The site on gp18, a baseplate plug protein of cyanophage Pam3, poses a problem of mixed chemistry. Along a helix near the end of the chain, acidic and basic side chains alternate with small, polar and hydrophobic ones, so a binder has to cover greasy surface without leaving charges stranded beside it. The binder here is an antibody Fv.

Target sequence, which may be one domain of the protein: MQLVQISAVPSQQFSIPLGGNNYDIKLYSIDGAMAYDLDINSQRLDNNGVWLISGFKMFNDVPLLVYRSQEVNGNLLLQISEDEIPDYTRFGLSQFLYYLTASEAEAYRTVTDL

Starting Fv: VH: DVQLQESGPSLVKPSQTLSLTCSVTGDTKSIKGWSWIRKFPGNRLEYMGYVKNDGTTNYNPSLKSRISITRDTSKNQYYLDLNSVTTEDTATYYCANYGYAYWGQGTLVTVSA VL: DIVLTQSPATLSVTPGNSVSLSCRASQSVYFFLHWYQQKSHESPRLLIKAASTRLSGIPSRFSGSGSGTDFTLSINSVETEDFGMYFCQQLLGFNHTFGGGTKLEIK

Structure prediction before any mutation:
Amino acid sequence: MQLVQISAVPSQQFSIPLGGNNYDIKLYSIDGAMAYDLDINSQRLDNNGVWLISGFKMFNDVPLLVYRSQEVNGNLLLQISEDEIPDYTRFGLSQFLYYLTASEAEAYRTVTDL
Amino acid sequence: DVQLQESGPSLVKPSQTLSLTCSVTGDTKSIKGWSWIRKFPGNRLEYMGYVKNDGTTNYNPSLKSRISITRDTSKNQYYLDLNSVTTEDTATYYCANYGYAYWGQGTLVTVSA
Amino acid sequence: DIVLTQSPATLSVTPGNSVSLSCRASQSVYFFLHWYQQKSHESPRLLIKAASTRLSGIPSRFSGSGSGTDFTLSINSVETEDFGMYFCQQLLGFNHTFGGGTKLEIK
Repeated sequence: MQLVQISAVPSQQFSIPLGGNNYDIKLYSIDGAMAYDLDINSQRLDNNGVWLISGFKMFNDVPLLVYRSQEVNGNLLLQISEDEIPDYTRFGLSQFLYYLTASEAEAYRTVTDL
Repeated sequence: DVQLQESGPSLVKPSQTLSLTCSVTGDTKSIKGWSWIRKFPGNRLEYMGYVKNDGTTNYNPSLKSRISITRDTSKNQYYLDLNSVTTEDTATYYCANYGYAYWGQGTLVTVSA
Repeated sequence: DIVLTQSPATLSVTPGNSVSLSCRASQSVYFFLHWYQQKSHESPRLLIKAASTRLSGIPSRFSGSGSGTDFTLSINSVETEDFGMYFCQQLLGFNHTFGGGTKLEIK
């Protein structure tokens, strides 16, 4: 797993190379909950500006790419070590964003098999 | 609850194909796939492979040339085929779910001339 | 393949005492590790998933700890029903390899 550095701020947007792909990530707060937008290799340029994922809510233990076909390039997971919900004030303290390779994402699903 | 039961021959001759069935009963709505594991004499466990409900498979690389795991979800049955067996394939064979929380009772298969 | 080395191979204990079983991985498996108990003539029983999460119905005297390459299964106040084989399994690699096992036996 690879740590993705994120800031403890209500809204942030950045691009980062992960596993040979370019990830565009937007994290933002709405009414005390965390939401995200996600795009890979600027796919929105071929999709009328529409991001791969837009306006999804973050949940405990739920990777950010929700469909299995999207995991061919890996996944992202907000690891929360306390009894908390996703919260930007906790980023870098008890909440850390990780990139998982495709095989690590598969392993995560195996060990968490719900 | 979920229950798994292995079935198939207890004796197979060398060079033949070992074919086993895993029959599943109970509430499988949350189960995403099925695995095969074997235990050799001397208490060594070996992962063989899995098949997921979407048809995706993963095989132990050492078996990849001789193994096939398939499914019939309408019958809740999952199948193991192991080709070209030798006496070294003598083991107790288990099926389990993808997350390894549920296991069958195991079936001993002896490979002998 | 990721190799799991369990130690000791055999552990003799008087009921009521506590023990720790070791599993070492040849490379980091992060927390993708399971612990099993297998008694004679029974199927493996999953005790601990994901290094430290005890399954429902498993007694609280069982606990798992560790991450990366070094993992421990602890049994506090061993009971007579706890004797048998214990295996670790990693799920990070394409081959979900098992350790060689630790036999827990009465002293």

All structures and binding changes described here are a computational model's predictions, not observations. Numbering runs sequentially along each chain and follows no antibody scheme. Each variant is compared with its parent, the best design up to that point.

In the starting model, the heavy chain meets the target's R68, E106, R109, T110 and D113, while the light chain covers the target's M1, E104, A107, Y108, T110 and V111.

## Variant 1

The predicted outcome of heavy-chain Y98N and Y100W with light-chain L91F is a loss of binding. In the parent, heavy-chain Y98 hydrogen-bonds to the target's E106 and T110 and lies against R109 and D113. Heavy-chain Y100 and light-chain L91 also meet target T110. The variant removes one ring and enlarges two residues around this threonine, which may spoil the fit. It has no reliable modelled position, so its contacts cannot confirm this.

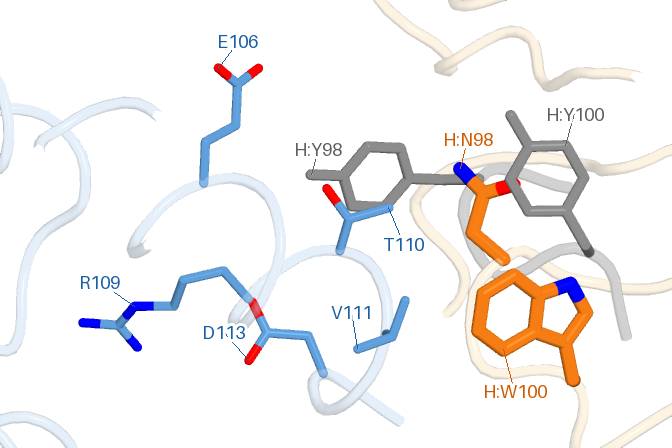
Heavy-chain Y98N and Y100W near target E106, R109, T110 and D113, with old side chains gray, new ones orange and target residues blue. The close-ups each come from a single predicted structure, whose polar contacts are dashed; the text follows the consensus of the predictions, so the two can differ.

## Variant 2

With heavy-chain K32P and light-chain L92F, the Fv is expected to bind less readily. Heavy-chain K32 only grazes target D113, and light-chain L92 rests against target E104. Proline removes a positive charge and constrains the loop, while phenylalanine offers a carboxylate no charge partner. Either could matter, but the model does not settle on a complex.

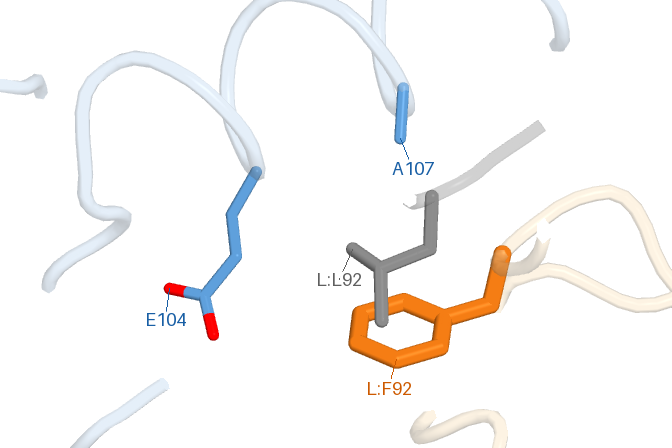
Light-chain L92F beside target E104 and A107.

## Variant 3

The Fv carrying heavy-chain S30Y and light-chain Y30Q underperforms the parent in predicted binding. Light-chain Y30 lies against target M1 and hydrogen-bonds to its backbone. Glutamine can also form hydrogen bonds but lacks the flat face. Heavy-chain S30, at the fringe near target D113 and L114, becomes much bulkier. The new contacts are uncertain, and the effects cannot be separated.

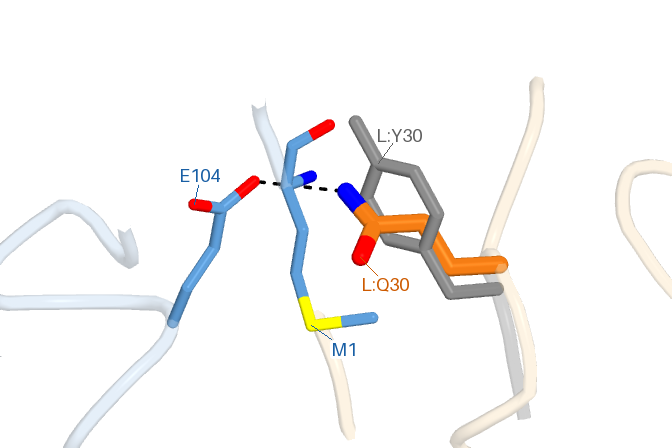
Light-chain Y30Q near target M1 and E104.

## Variant 4

The heavy-chain K32H, light-chain L91N variant binds worse in the model. Light-chain L91 normally meets the target's T110 and V111, whose methyl groups probably suit leucine better than a polar amide. Histidine at heavy-chain 32 is shorter than lysine and mostly uncharged, a less likely partner for target D113. No dependable structure is available to test either idea.

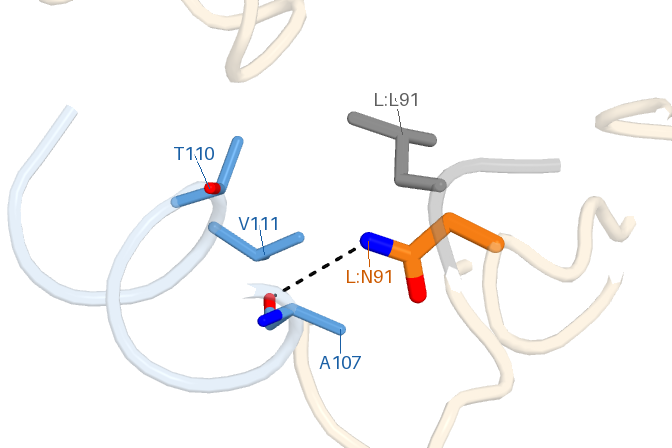
Light-chain L91N beside target A107, T110 and V111.

## Variant 5

Carrying heavy-chain G99A and Y100D, the Fv is predicted to attach less firmly. In the parent, the heavy-chain G99 backbone hydrogen-bonds to target D113, and heavy-chain Y100 covers target T110. Aspartate gives up that cover and brings negative charge toward an already acidic patch. This is a plausible cause, though the variant's placement is unresolved and alanine's share is unknown.

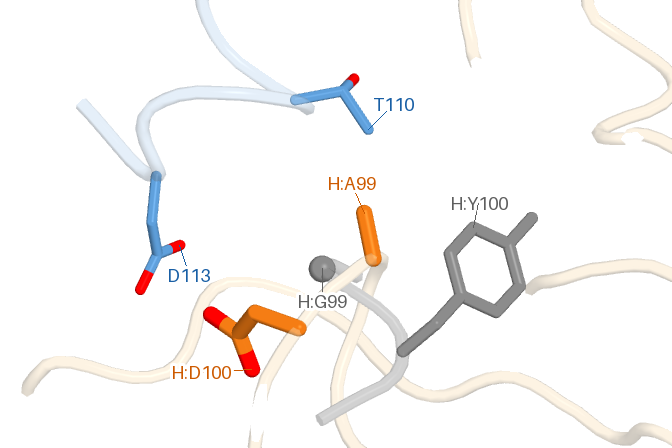
Heavy-chain G99A and Y100D near target T110 and D113.

## Variant 6

After light-chain F31M, F32E and L92N, computed binding moves sharply downward. Light-chain F31 contacts the target's M1 and Y108, and light-chain F32 spans its E104, A107, Y108 and V111. Both rings disappear, along with the leucine against target E104. The model cannot place the variant with confidence, but a glutamate on largely nonpolar surface, next to another glutamate, is likely to be costly.

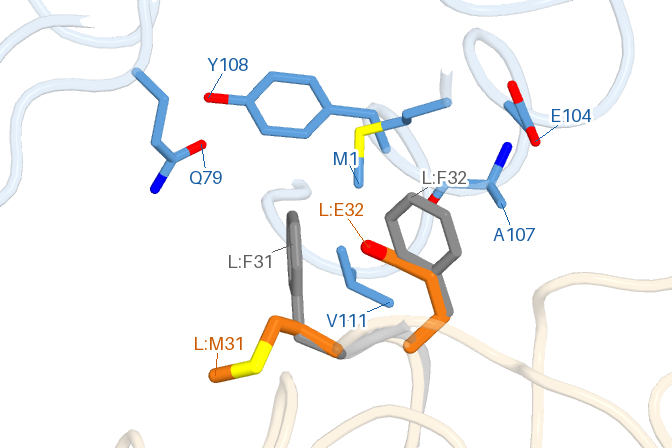
Light-chain F32E and F31M laid onto the parent's pose, near target M1, E104, A107, Y108 and V111.

## Variant 7

The modelled outcome of heavy-chain Y98L and G99H with light-chain F31H is a large loss of binding. Leucine keeps neither the ring nor the hydroxyl that heavy-chain Y98 presents to the target helix. Histidine adds bulk at heavy-chain 99, near target D113, and makes light-chain 31 more polar against target M1 and Y108. With no trustworthy complex, the loss cannot be assigned to one mutation.

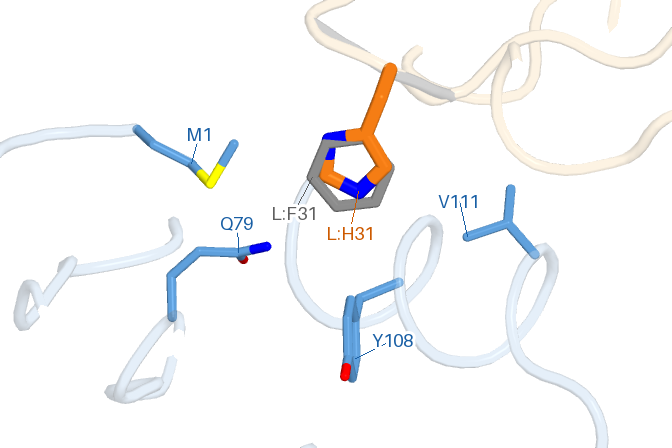
Light-chain F31H laid onto the parent's pose, near target M1, Q79, Y108 and V111.

## Variant 8

With heavy-chain S30L and Y100N plus light-chain H34M, the Fv is predicted to bind less readily. The heavy-chain Y100 ring over target T110 is again removed, and light-chain H34, which touches target V111, becomes a flexible thioether. Added hydrophobicity there and at peripheral heavy-chain 30 may not make up for the ring, although the new contacts are undetermined.

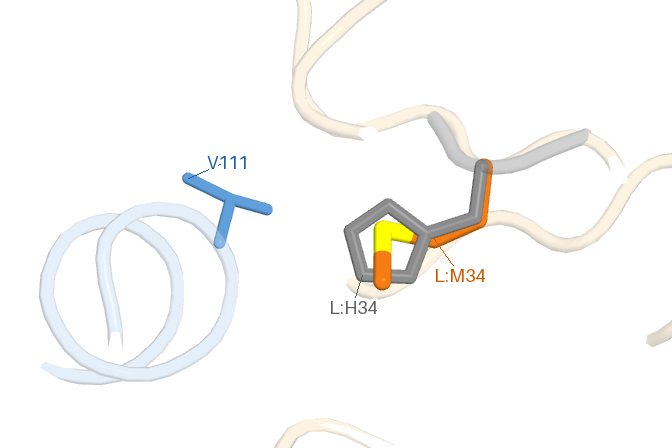
Light-chain H34M laid onto the parent's pose, beside target V111.

## Variant 9

The Fv carrying light-chain F31I and F32Y falls far short of the parent in computed binding. These mutations look mild, but they alter both rings that meet target Y108. Isoleucine swaps a flat face for a branched one, and tyrosine adds a hydroxyl that needs room and a partner. The patch may demand a close match in shape, though no reliable pose emerges to show it.

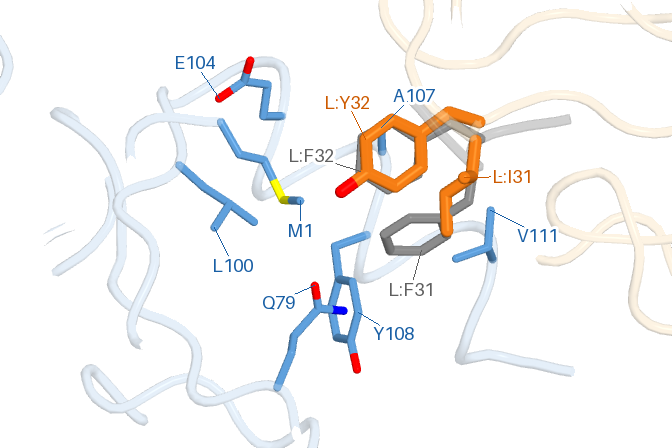
Light-chain F32Y and F31I near target M1, E104, A107, Y108 and V111.

## Variant 10

The light-chain Y30W, L91Y variant is expected to bind worse. Tryptophan removes the hydroxyl available to the backbone of target M1, and tyrosine puts a large ring where leucine meets target T110 and V111. The geometry is again uncertain. Phenylalanine, asparagine and tyrosine at light-chain 91 all appear in predicted losses, suggesting a preference for a medium-sized aliphatic residue, though none is tested alone.

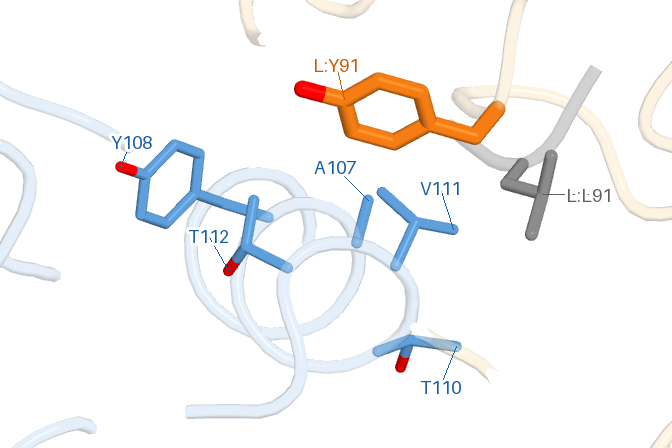
Light-chain L91Y near target A107, Y108, T110 and V111.

## Variant 11

Carrying heavy-chain K32R and K52R with light-chain H96R, the Fv attaches more firmly in the model. Heavy-chain R32 lies against target D113, which lysine only brushes. Heavy-chain R52 keeps the salt bridge to target E106 and adds contact with target R68. Light-chain R96 turns a marginal approach to target T110 into close contact and a hydrogen bond.

Elsewhere, heavy-chain N97 and light-chain K49 gain hydrogen bonds to the backbone of target L114 and D113 respectively, while light-chain F31 loses contact with target M1. Arginine's reach and broad hydrogen-bonding group seem to outweigh the like charges nearby, target R68 and R109. All three mutations pass into the new parent.

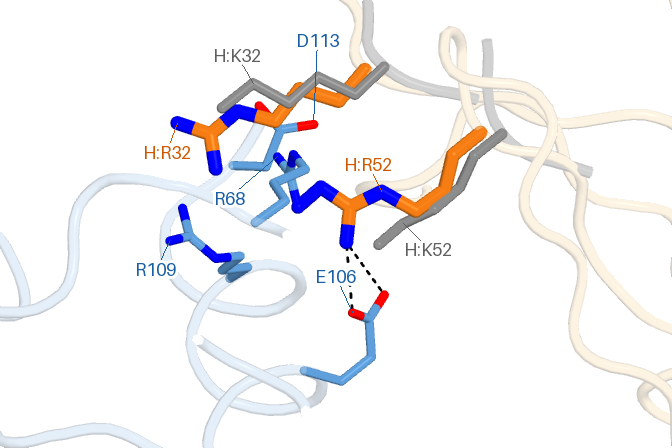
Heavy-chain K52R and K32R near target R68, E106, R109 and D113.

## Variant 12

After heavy-chain Y98F and light-chain L92R, predicted binding moves upward. Heavy-chain F98 gives up the hydrogen bonds to target E106 and T110 but still lies against target R109, T110 and D113. Given the losses with asparagine and leucine here, the ring appears to matter more than the hydroxyl.

Light-chain R92 keeps leucine's contact with target E104, adds a salt bridge to it, and hydrogen-bonds through its backbone to target S103. Neither phenylalanine nor asparagine could supply that charge. Light-chain F31 and F32 now both reach target M1, although F32 leaves target V111. Both mutations are carried forward, and their separate contributions are unknown.

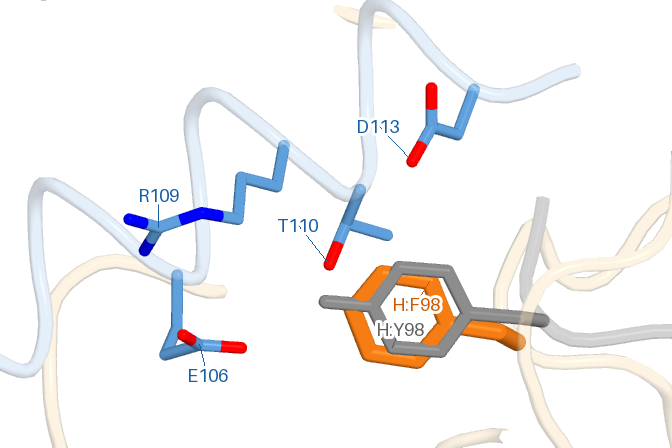
Heavy-chain Y98F near target E106, R109, T110 and D113.

## Variant 13

The predicted outcome of light-chain F94W is an improvement in binding. Phenylalanine covers target A102 and S103, and the larger indole keeps both while extending to target E106. Heavy-chain Y50 and F98 also close against that glutamate, and heavy-chain R52 no longer sits near the like charge of target R109. As the only mutation, F94W earns the credit, probably by filling spare room along the helix. It joins the parent.

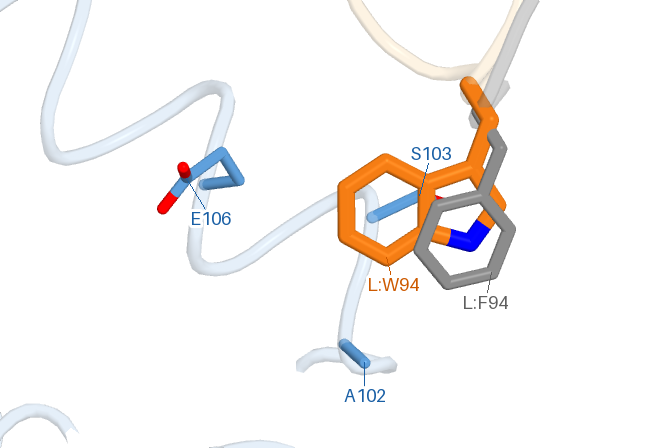
Light-chain F94W beside target A102, S103 and E106.

## Variant 14

With heavy-chain G99T and light-chain H34Q, the Fv is expected to bind more readily. In this parent, heavy-chain G99 only skims the target's tail, whereas threonine sits against target D113. Heavy-chain R32 gains a hydrogen bond to the D113 backbone and contact with target L114. In exchange, heavy-chain N97 loses its bond to L114 and heavy-chain F98 leaves target R109.

Light-chain 34 remains marginal to target V111, so contacts reveal no role for glutamine. The earlier alanine and histidine at heavy-chain 99 came with other mutations and a different parent, so they do not show that glycine is required. Both mutations are kept.

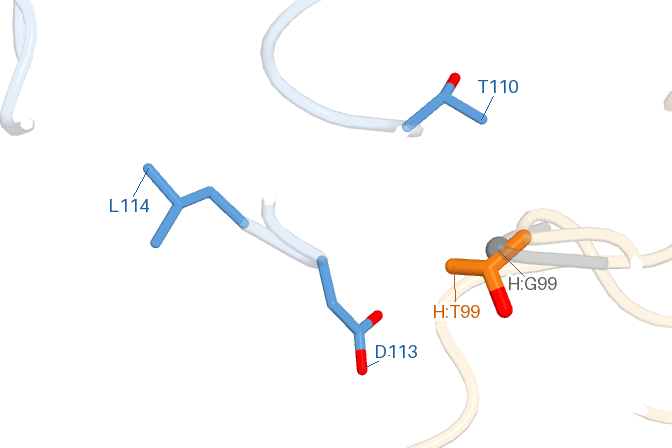
Heavy-chain G99T near target T110, D113 and L114.

## Variant 15

The Fv carrying light-chain R92L and R96H greatly underperforms the parent in predicted binding. Both mutations restore starting residues. In the parent, light-chain R92 forms the salt bridge with target E104, and light-chain R96 hydrogen-bonds to target T110 and the E106 backbone. Leucine cannot pair charges, and histidine has less reach. The variant has no dependable pose, but the result suggests that at least one of these arginines is important.

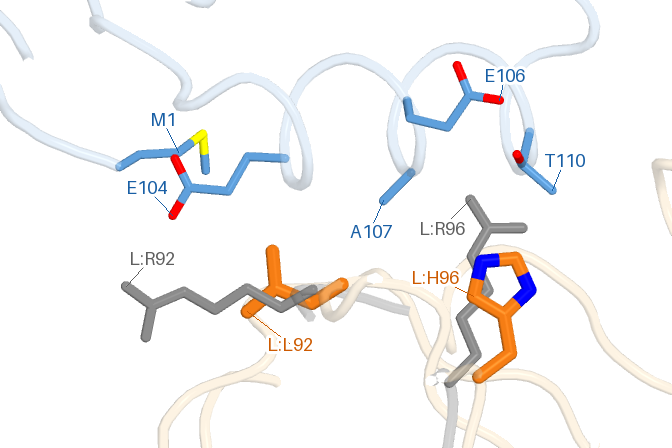
Light-chain R92L and R96H near target E104, E106, A107 and T110.

## The resulting design

The best design is variant 14, with a confidently modelled interface and much better predicted binding than the start. It carries heavy-chain K32R, K52R, Y98F and G99T, and light-chain H34Q, L92R, F94W and H96R.

Final Fv: VH: DVQLQESGPSLVKPSQTLSLTCSVTGDTKSIRGWSWIRKFPGNRLEYMGYVRNDGTTNYNPSLKSRISITRDTSKNQYYLDLNSVTTEDTATYYCANFTYAYWGQGTLVTVSA VL: DIVLTQSPATLSVTPGNSVSLSCRASQSVYFFLQWYQQKSHESPRLLIKAASTRLSGIPSRFSGSGSGTDFTLSINSVETEDFGMYFCQQLRGWNRTFGGGTKLEIK

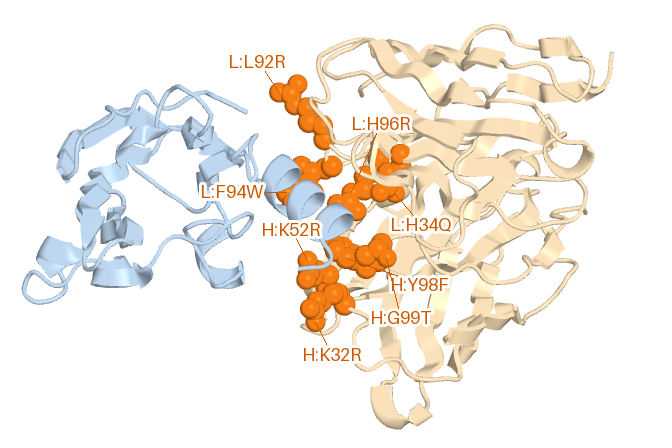
The whole final complex, with the target pale blue, the Fv pale orange and side chains that differ from the start as orange spheres.

## What this target wants

The predictions favor long, positively charged side chains around the target's acids: arginine at light-chain 92 for E104, heavy-chain 52 for E106 and heavy-chain 32 near the D113 tail. Arginine at light-chain 96 donates hydrogen bonds to target T110 and the helix backbone, while heavy-chain D54 and T56 answer target R68.

They also favor aromatic cover. Light-chain Y30, F31 and F32 together take the target's M1, A107 and Y108, and light-chain W94 spans its A102 to E106. Heavy-chain Y50 and F98 meet target E106, and heavy-chain F98 and Y100 meet T110. Medium-sized or small residues suit the remaining spaces, with light-chain L91 at target A107 and T110 and heavy-chain T99 at target D113.

The predictions argue against altering the CDR-L1 rings, removing the CDR-H3 rings, making light-chain 91 aromatic or polar, placing new acids near the target's own, and reverting the CDR-L3 arginines together. These cautions all come from combined mutations, so they are firmer for regions than for single residues.